# Substitutions in a minibinder against a Spirochaetia PBP domain-containing protein

Target sequence: MLLAALFLLSACKTEPANQGFCGIIPKRLEAAMSYGTSLYLGSMPDQEFLREDQGRSLRQIPPLEVREDPMAVQAVTRGRCAFSIFEESFASEQKELQGLKSAQLLYGYPDSVVFRMYVNPAALRGEEARTRTLDFLDTLWSDEFQSKLEFYGLKPVPEGLRTQVRNDLPGFLTTASESE

Starting binder, 74 residues: MKVIAHDLSKELFEKIKPKVLEKVKKWAKKRGFSIEEEDLILIMRYKKKNIVFVSFKAPNGQINTLGYKLEDLL

In silico complex, binder last:
Amino acid sequence: MLLAALFLLSACKTEPANQGFCGIIPKRLEAAMSYGTSLYLGSMPDQEFLREDQGRSLRQIPPLEVREDPMAVQAVTRGRCAFSIFEESFASEQKELQGLKSAQLLYGYPDSVVFRMYVNPAALRGEEARTRTLDFLDTLWSDEFQSKLEFYGLKPVPEGLRTQVRNDLPGFLTTASESE
Amino acid sequence: MKVIAHDLSKELFEKIKPKVLEKVKKWAKKRGFSIEEEDLILIMRYKKKNIVFVSFKAPNGQINTLGYKLEDLL
């Protein structure tokens, strides 16, 4: 994956353009995550948004890859993307995910399938990417996002959990010597 | 295509929908693809700034979001 980027011309550039600010999401969450991305963009300063009013917002948006195969797990565990969302039953079978900080994001409705966010801060290259990731993830546990989940056939997590996760998120994005 | 709308009255949604769809189709055409009938388009009004966001998936599997001032869609 990083090797394919080297092939273009400038062999000195091996890092992704988003500096790790990207994510992997399951198909079932595509619509809700589109809404979450829009909420995130709306919170940004007006001058950044106005420069993107032609429908270009690639610098502010995390690339969200819609994948749920076992190979997609490596995107987050090997540090290409800073976050991923997987169904908890699938994720519990992926040993490499167990070392990452994680939290419940939302449930399926009516089946109550748990969707869990996994975070790998080692993927983030620089303070800008870290700040944008924090702001994006914080939006996903906001009441504004959570209150609309039922429109997408999903269910919010309890309010107390939202508060706890939002308080914990800065710590999730802190780089440590070893992942826990 | 399936269109989902947030924070838009039915009247306002119907008024802006033709121009929103025109812009998305034009954006896609410039990039060599078309929006398929089963594809999802989300249109959301962010009322605090009176901006309309439009989200859809490109063939590469990534979600794209475009933003327009509401007044430019009327």

The site on this PBP domain-containing protein centres on a helix running through Glu30, Tyr35, Ser38 and Gly42. Nearby lie the target's Phe49, the aromatic pair Phe151 and Tyr152, and a strand from Leu64 to Val66. The binder meets this surface mainly with its four strands.

All structures and binding outcomes here are computed, not measured. Each round makes substitutions in the binder and compares the result with the incumbent, the best design so far.

## Round 1

Is M44R/K57L/Q62K predicted to bind better than the starting design, worse, or the same?

Far worse. No reliable pose emerges. The binder's Met44 lies against target Tyr35, Ser38 and Leu39, a largely nonpolar patch that may suit arginine poorly. Binder Lys57 also gives up its salt bridge to target Glu30, and Gln62 changes at the interface's edge, so no single cause can be assigned.

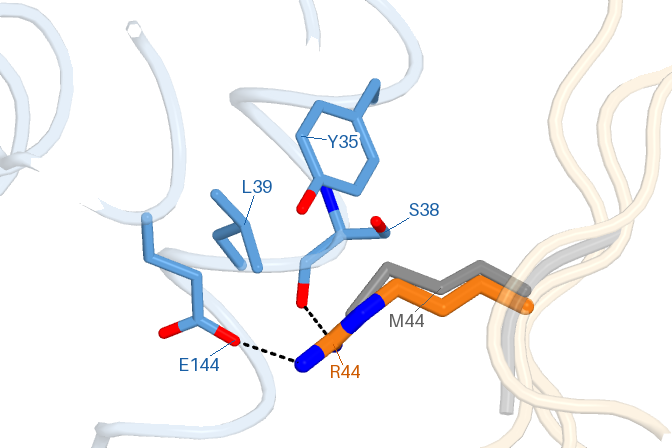
M44R near target Tyr35, Ser38 and Leu39, with the old side chain gray, the new one orange and target residues blue. Only one of the repeated predictions is pictured each time, with dashes for its possible hydrogen bonds; only those that persist from model to model count as bonds in the text.

## Round 2

Is F53N tolerated without loss of predicted affinity?

No, affinity is expected to fall, and the pose becomes uncertain. Phe53, on the binder's third strand, covers target Ser38, Leu41, Gly42 and Phe49. Small, polar asparagine probably cannot replace that broad hydrophobic contact.

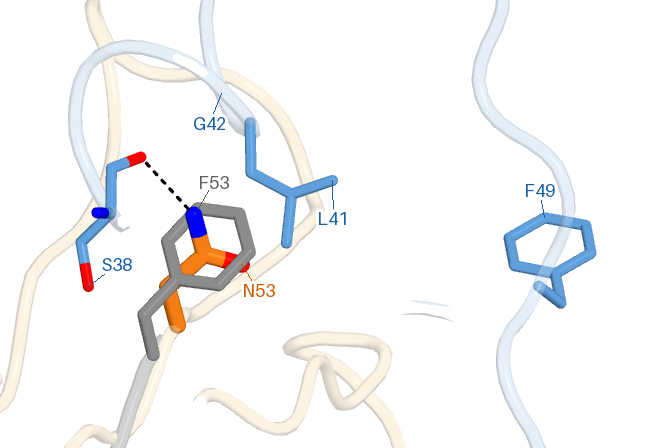
F53N near target Ser38, Leu41, Gly42 and Phe49.

## Round 3

What is H6R/G61L/G67F likely to do to binding?

It is predicted to weaken it greatly, leaving no dependable pose. Binder His6 sits among target Tyr35, Phe151 and Tyr152, hydrogen-bonding to the last. Arginine may be too long for that niche, but replacing two fourth-strand glycines with bulky residues could also disturb the binder.

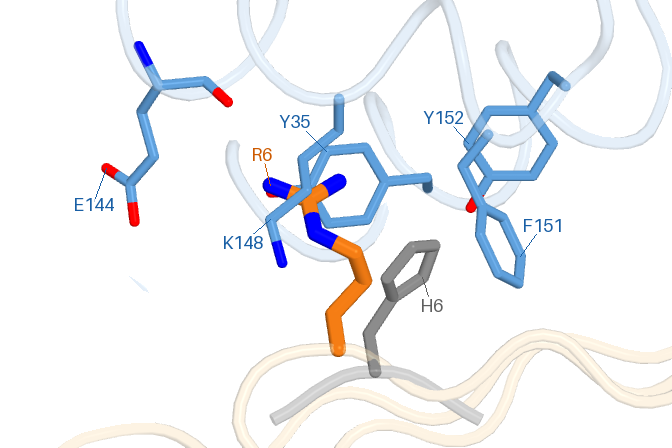
H6R, laid onto the earlier design's pose, near target Tyr35, Phe151 and Tyr152.

## Round 4

Would L40Q/I51M/S55K be worth ordering in place of the incumbent?

No, predicted binding drops sharply, and the binder cannot be placed with confidence. Its Leu40, Ile51 and Ser55 originally touch target Ala31, Phe49 and Ser34, respectively. A long lysine replacing serine might crowd the target helix, though the three effects cannot be separated.

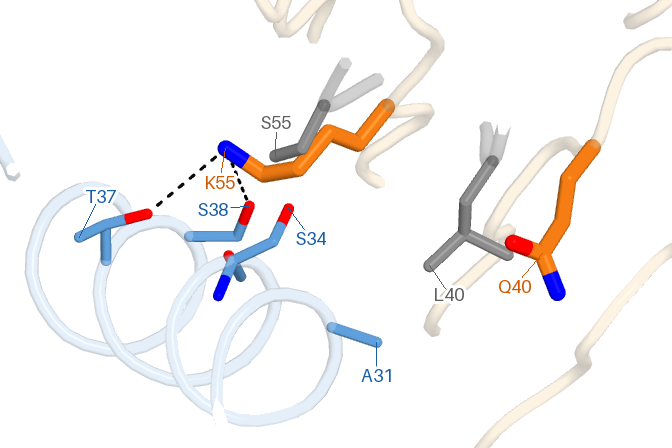
S55K and L40Q near target Ala31, Ser34, Thr37 and Ser38.

## Round 5

Does K17L/R31K/Q62V come out better, worse or the same in predicted binding?

Far better, and it becomes the incumbent. Where binder Gln62 only grazes the target strand, Val62 rests against target Pro63 and Glu65. Binder Thr65 gains contact with target Thr37, while Asp7 loses its salt bridge to target Lys148.

Valine favors strand structure and may steady this edge. Positions 17 and 31, in the binder's helix, make no lasting target contact but could contribute through the fold.

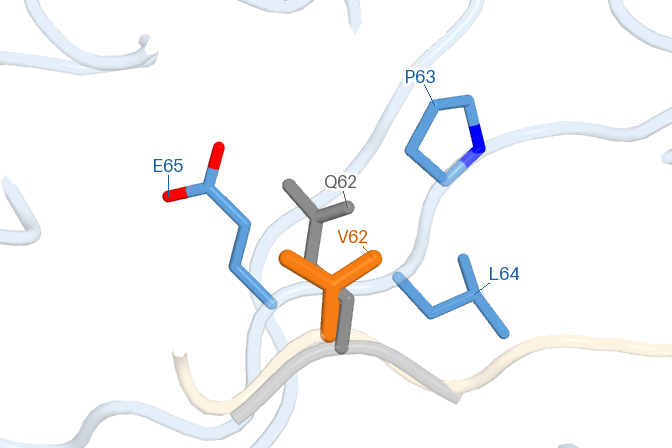
Q62V beside target Pro63, Leu64 and Glu65.

## Round 6

Can the binder take M44Y without losing predicted affinity?

No, it loses some. Tyrosine at this second-strand position touches the same target residues as methionine: Tyr35, Ser38 and Leu39. The contacts do not explain the loss, although its hydroxyl may be poorly accommodated.

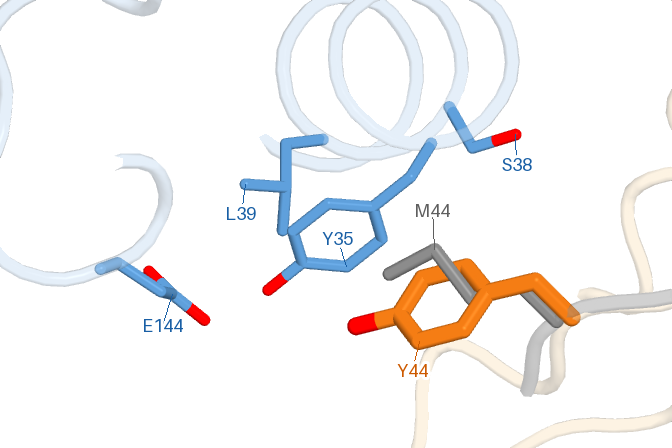
M44Y near target Tyr35, Ser38 and Leu39.

## Round 7

What effect is W27Y likely to have?

Little or none on predicted binding, so the incumbent stays. Neither aromatic residue at this position in the binder's helix holds a steady contact with the target.

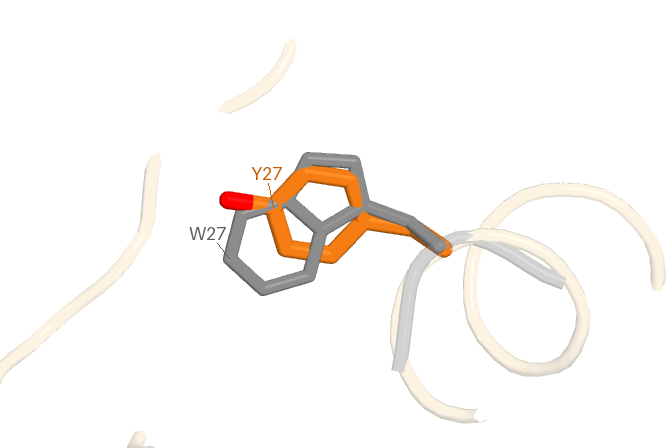
W27Y, with no target residue close enough to be drawn.

## Round 8

As a candidate to order, is F53Y expected to bind better or worse than the incumbent?

Worse. Binder Tyr53 keeps target Ser38, Leu41 and Gly42 and adds a hydrogen bond to the Leu41 backbone. Binder Lys47 also gains a salt bridge to target Glu144. However, both Tyr53 and binder Ile51 lose touch with target Phe49, suggesting that the new polar contacts do not repay the disturbed packing.

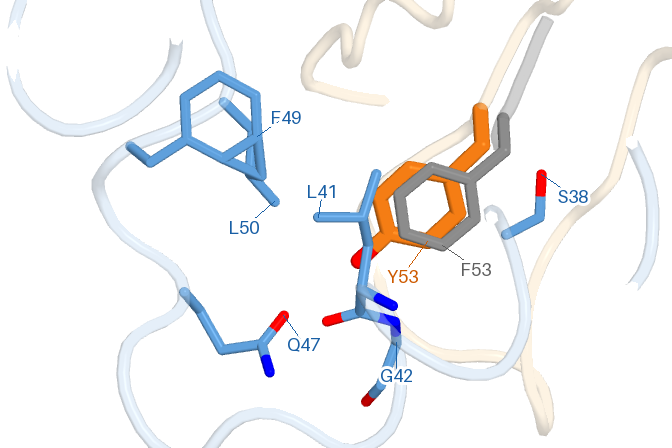
F53Y near target Ser38, Leu41, Gly42 and Phe49.

## Round 9

Is predicted binding with K57Y better, worse or unchanged?

Far worse. Lys57, on the binder's third strand, touches target Val66 and pairs with Glu30, though it also lies near the like-charged target Lys27. Tyrosine still contacts Glu30 and Val66 but forms no salt bridge. A rigid ring may fit this spot too poorly to compensate.

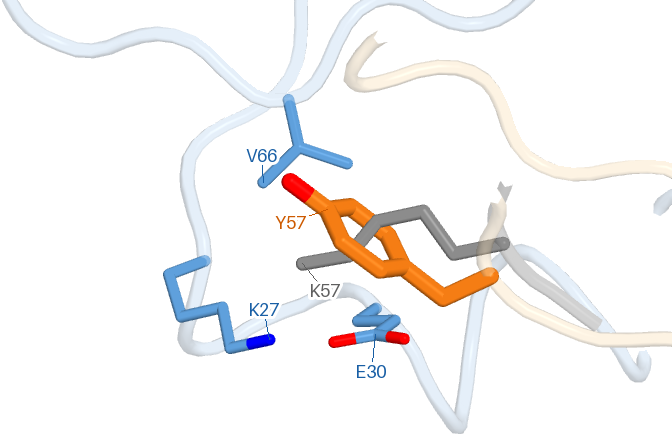
K57Y near target Lys27, Glu30 and Val66.

## Round 10

Is I4Y/L42V/F53I tolerated in the predictions?

Yes, expected affinity is about the same, and the incumbent stays. Binder Ile53 no longer reaches target Gly42 or Phe49, while Tyr4 extends its position's contact from target Phe151 to Ala31 and Tyr152. Binder Val42 keeps target Ser34 and Tyr35, and Ser55 gains a hydrogen bond to target Ser38. The gains may offset the smaller side chain at 53.

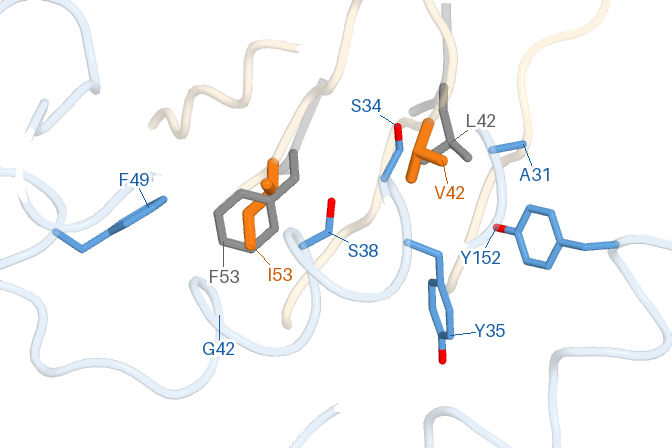
L42V and F53I near target Ser34, Tyr35, Ser38 and Phe49.

## Round 11

What should L40Y/V62F/I63F do to binding?

Diminish it greatly, the prediction says, and the binder shifts. Its Phe63 loses the backbone hydrogen bond that Ile63 makes with target Leu64, and Phe62 trades target Glu65 for Leu64. Binder Tyr40 gains a hydrogen bond to the target Glu30 backbone, but Lys49 loses its bonds to the backbone of target Gly42 and Met44. The added bulk may pry the binder out of register.

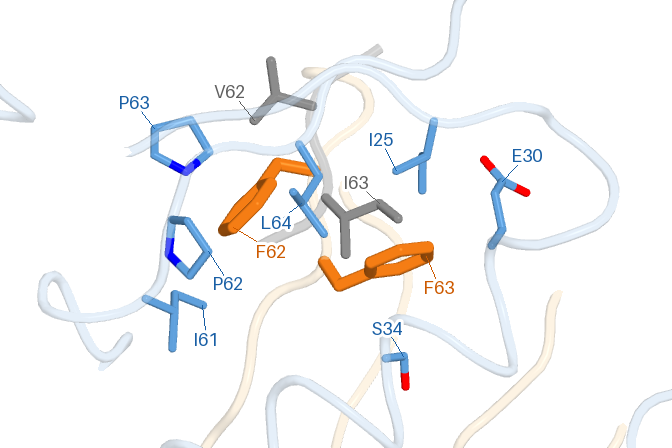
I63F and V62F near target Glu30, Ser34, Pro63 and Leu64.

## Round 12

Is L42E/I63V/T65N a better or worse choice to order?

Much worse, with predicted binding falling and no credible pose. Binder Leu42 lies on target Ser34 and Tyr35, where burying glutamate's charge could be costly. The other substitutions shorten Ile63, beside target Glu30 and Val66, and remove the methyl of Thr65, beside target Thr37 and Leu41. Any could contribute.

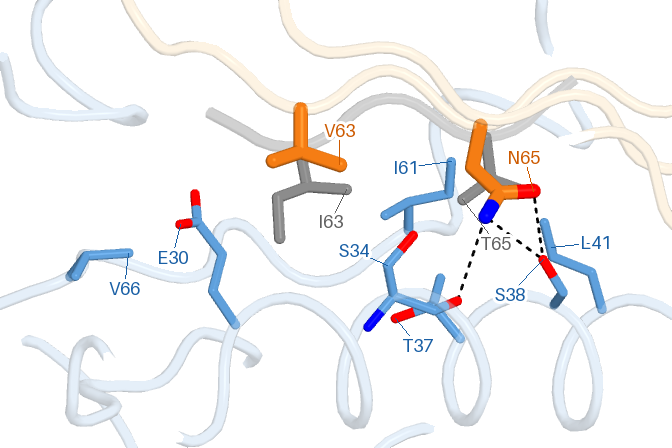
T65N and I63V near target Glu30, Thr37, Leu41 and Val66.

## Round 13

Is M44L modelled as better than the incumbent, worse, or equal?

Far worse. Leucine fails to hold methionine's contacts with target Tyr35, Ser38 and Leu39, and the pose moves. Binder Ile43 now meets the target helix, while Ile4 loses target Phe151 and Tyr46 loses target Gly42. Hydrophobicity alone seems insufficient: branched leucine may lack the necessary reach or shape.

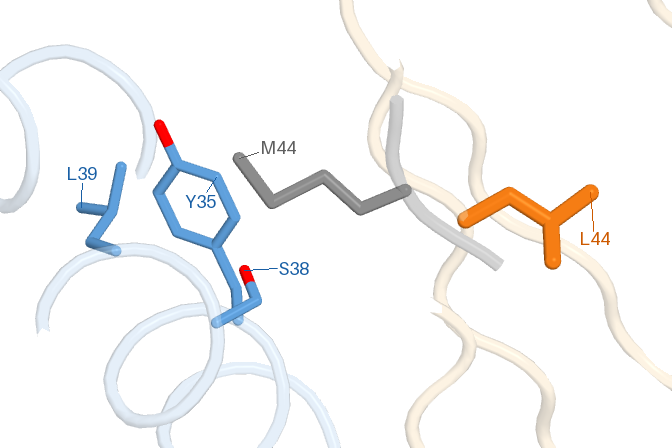
M44L near target Tyr35, Ser38 and Leu39.

## Round 14

Does H6Q/W27Y/K57L preserve predicted affinity?

Yes, and even improves it, making this the incumbent. Binder Gln6 retains histidine's hydrogen bond to target Tyr152 and its contacts with Tyr35 and Phe151. Binder Leu57 lies against target Glu30 and Val66, giving up the salt bridge but also removing a positive charge near target Lys27. Evidently that bridge is dispensable.

Binder Tyr27 now touches target Gly55. Since W27Y alone was neutral, the other substitutions or their combination probably account for the gain.

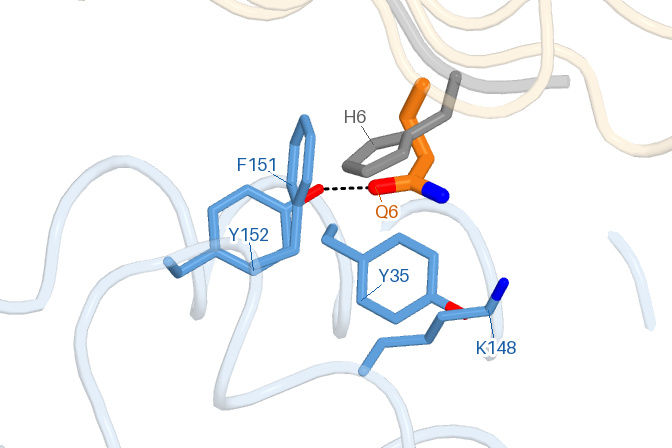
H6Q near target Tyr35, Phe151 and Tyr152.

## Round 15

How is Q6R/L40N/L57M likely to affect binding?

It is predicted to reduce it sharply. Binder Arg6 only brushes target Phe151 and Tyr152 and lacks glutamine's hydrogen bond. Asn40 loses leucine's contacts with target Glu30 and Ala31, while Met57 keeps Glu30 and Val66. Binder Ile4 also leaves target Phe151. Arginine at 6 is again a suspect, though never tested alone.

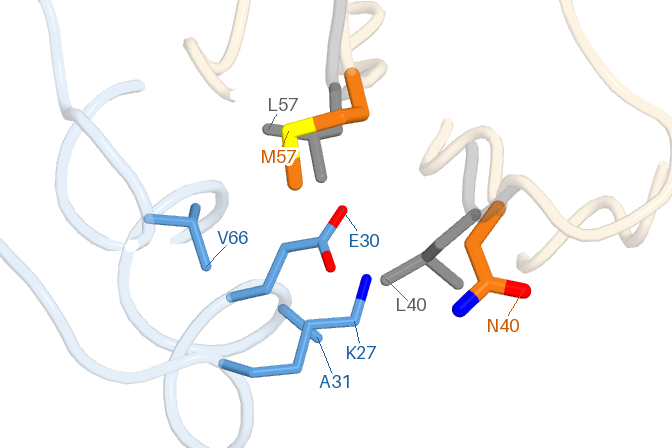
L57M and L40N near target Glu30, Ala31 and Val66.

## Round 16

Would ordering L57H give a stronger or weaker binder, going by the prediction?

A far weaker one, with no trustworthy pose. Binder Leu57 packs between target Glu30 and Val66. Histidine's poor result echoes tyrosine's and suggests that rings fit badly here.

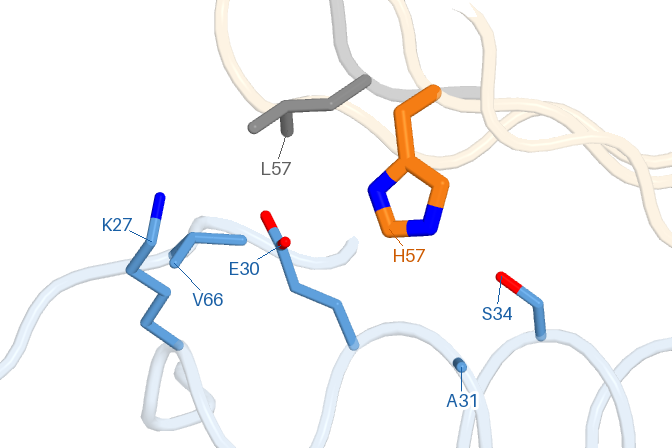
L57H near target Lys27, Glu30 and Val66.

## Round 17

Is M44F better, worse or the same for predicted binding?

Better, and it becomes the incumbent. Binder Phe44 keeps target Tyr35, Ser38 and Leu39. Elsewhere, binder Ile4 gains target Tyr152, Ile41 replaces Leu40 against target Glu30 and Ala31, and Leu57 loses Glu30. The flat ring may fill the patch more fully than methionine or leucine without burying tyrosine's hydroxyl, although tyrosine and leucine were tested in an earlier design.

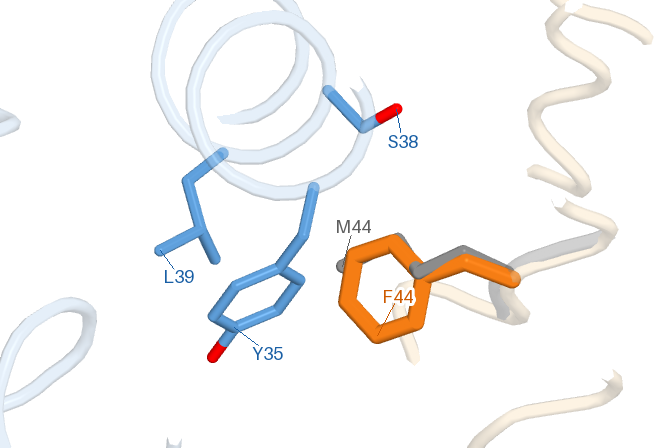
M44F near target Tyr35, Ser38 and Leu39.

## Round 18

Is Y27F/F53M/L57Q tolerated without a predicted loss?

No, expected affinity declines, and the incumbent stays. Binder Met53 misses target Gly42 and Phe49, Gln57 barely reaches target Val66, and position 27 moves from target Arg56 to Gln54. Thinner packing at 53 and 57 is a plausible cause.

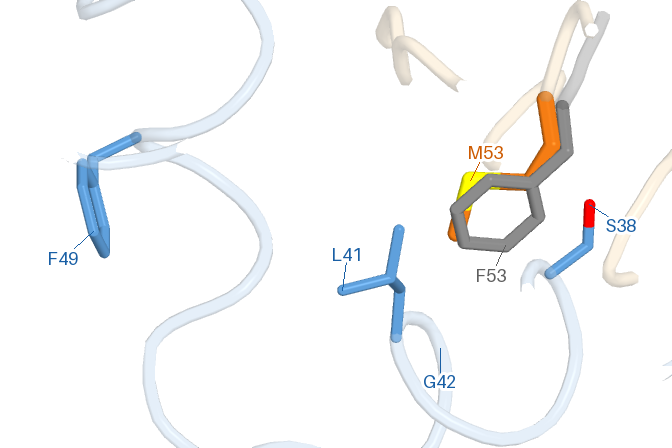
F53M near target Ser38, Leu41, Gly42 and Phe49.

## What the target wants

The best design is the one from round 17, carrying H6Q/K17L/W27Y/R31K/M44F/K57L/Q62V. Its modelled interface is confident, and it is predicted to bind far better than the start.

Final sequence: MKVIAQDLSKELFEKILPKVLEKVKKYAKKKGFSIEEEDLILIFRYKKKNIVFVSFLAPNGVINTLGYKLEDLL

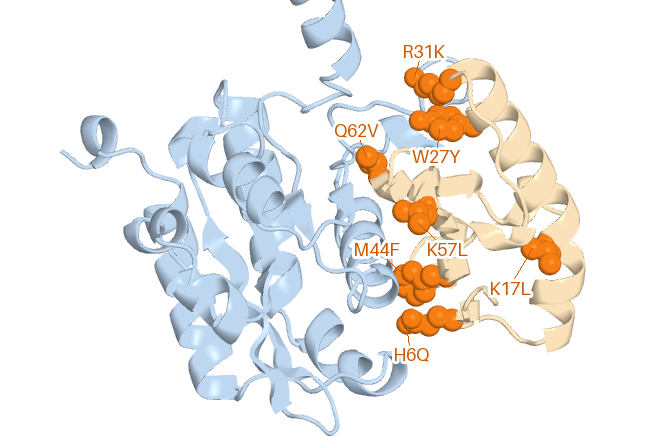
The final complex, with the target pale blue, the binder pale orange and side chains that differ from the start as orange spheres.

The predictions favor nonpolar packing along the target's central helix. Binder position 44 does best with phenylalanine against target Tyr35, Ser38 and Leu39; methionine serves, while tyrosine and especially leucine fare worse. Position 53 favors phenylalanine reaching target Gly42 and Phe49. Asparagine and tyrosine lose ground there, and isoleucine holds level only in company with other substitutions.

At the target's aromatic pair, the predictions favor glutamine or histidine at binder position 6, hydrogen-bonding to Tyr152, with hydrophobic side chains at 4 and 42 alongside. At the target strand, they favor leucine at binder position 57 and the branched Val62 and Ile63, with backbone hydrogen bonds to target Leu64 and Val66. Binder Lys49 anchors the other end to the backbone of target Gly42 and Met44.

Rings at binder position 57 are best avoided. So, on the weaker evidence of combined substitutions, are arginine at 6, charges at 42, 44 or 55, and bulky aromatics at 62 and 63. In these models, an extra hydrogen bond or salt bridge does not reliably make up for lost packing.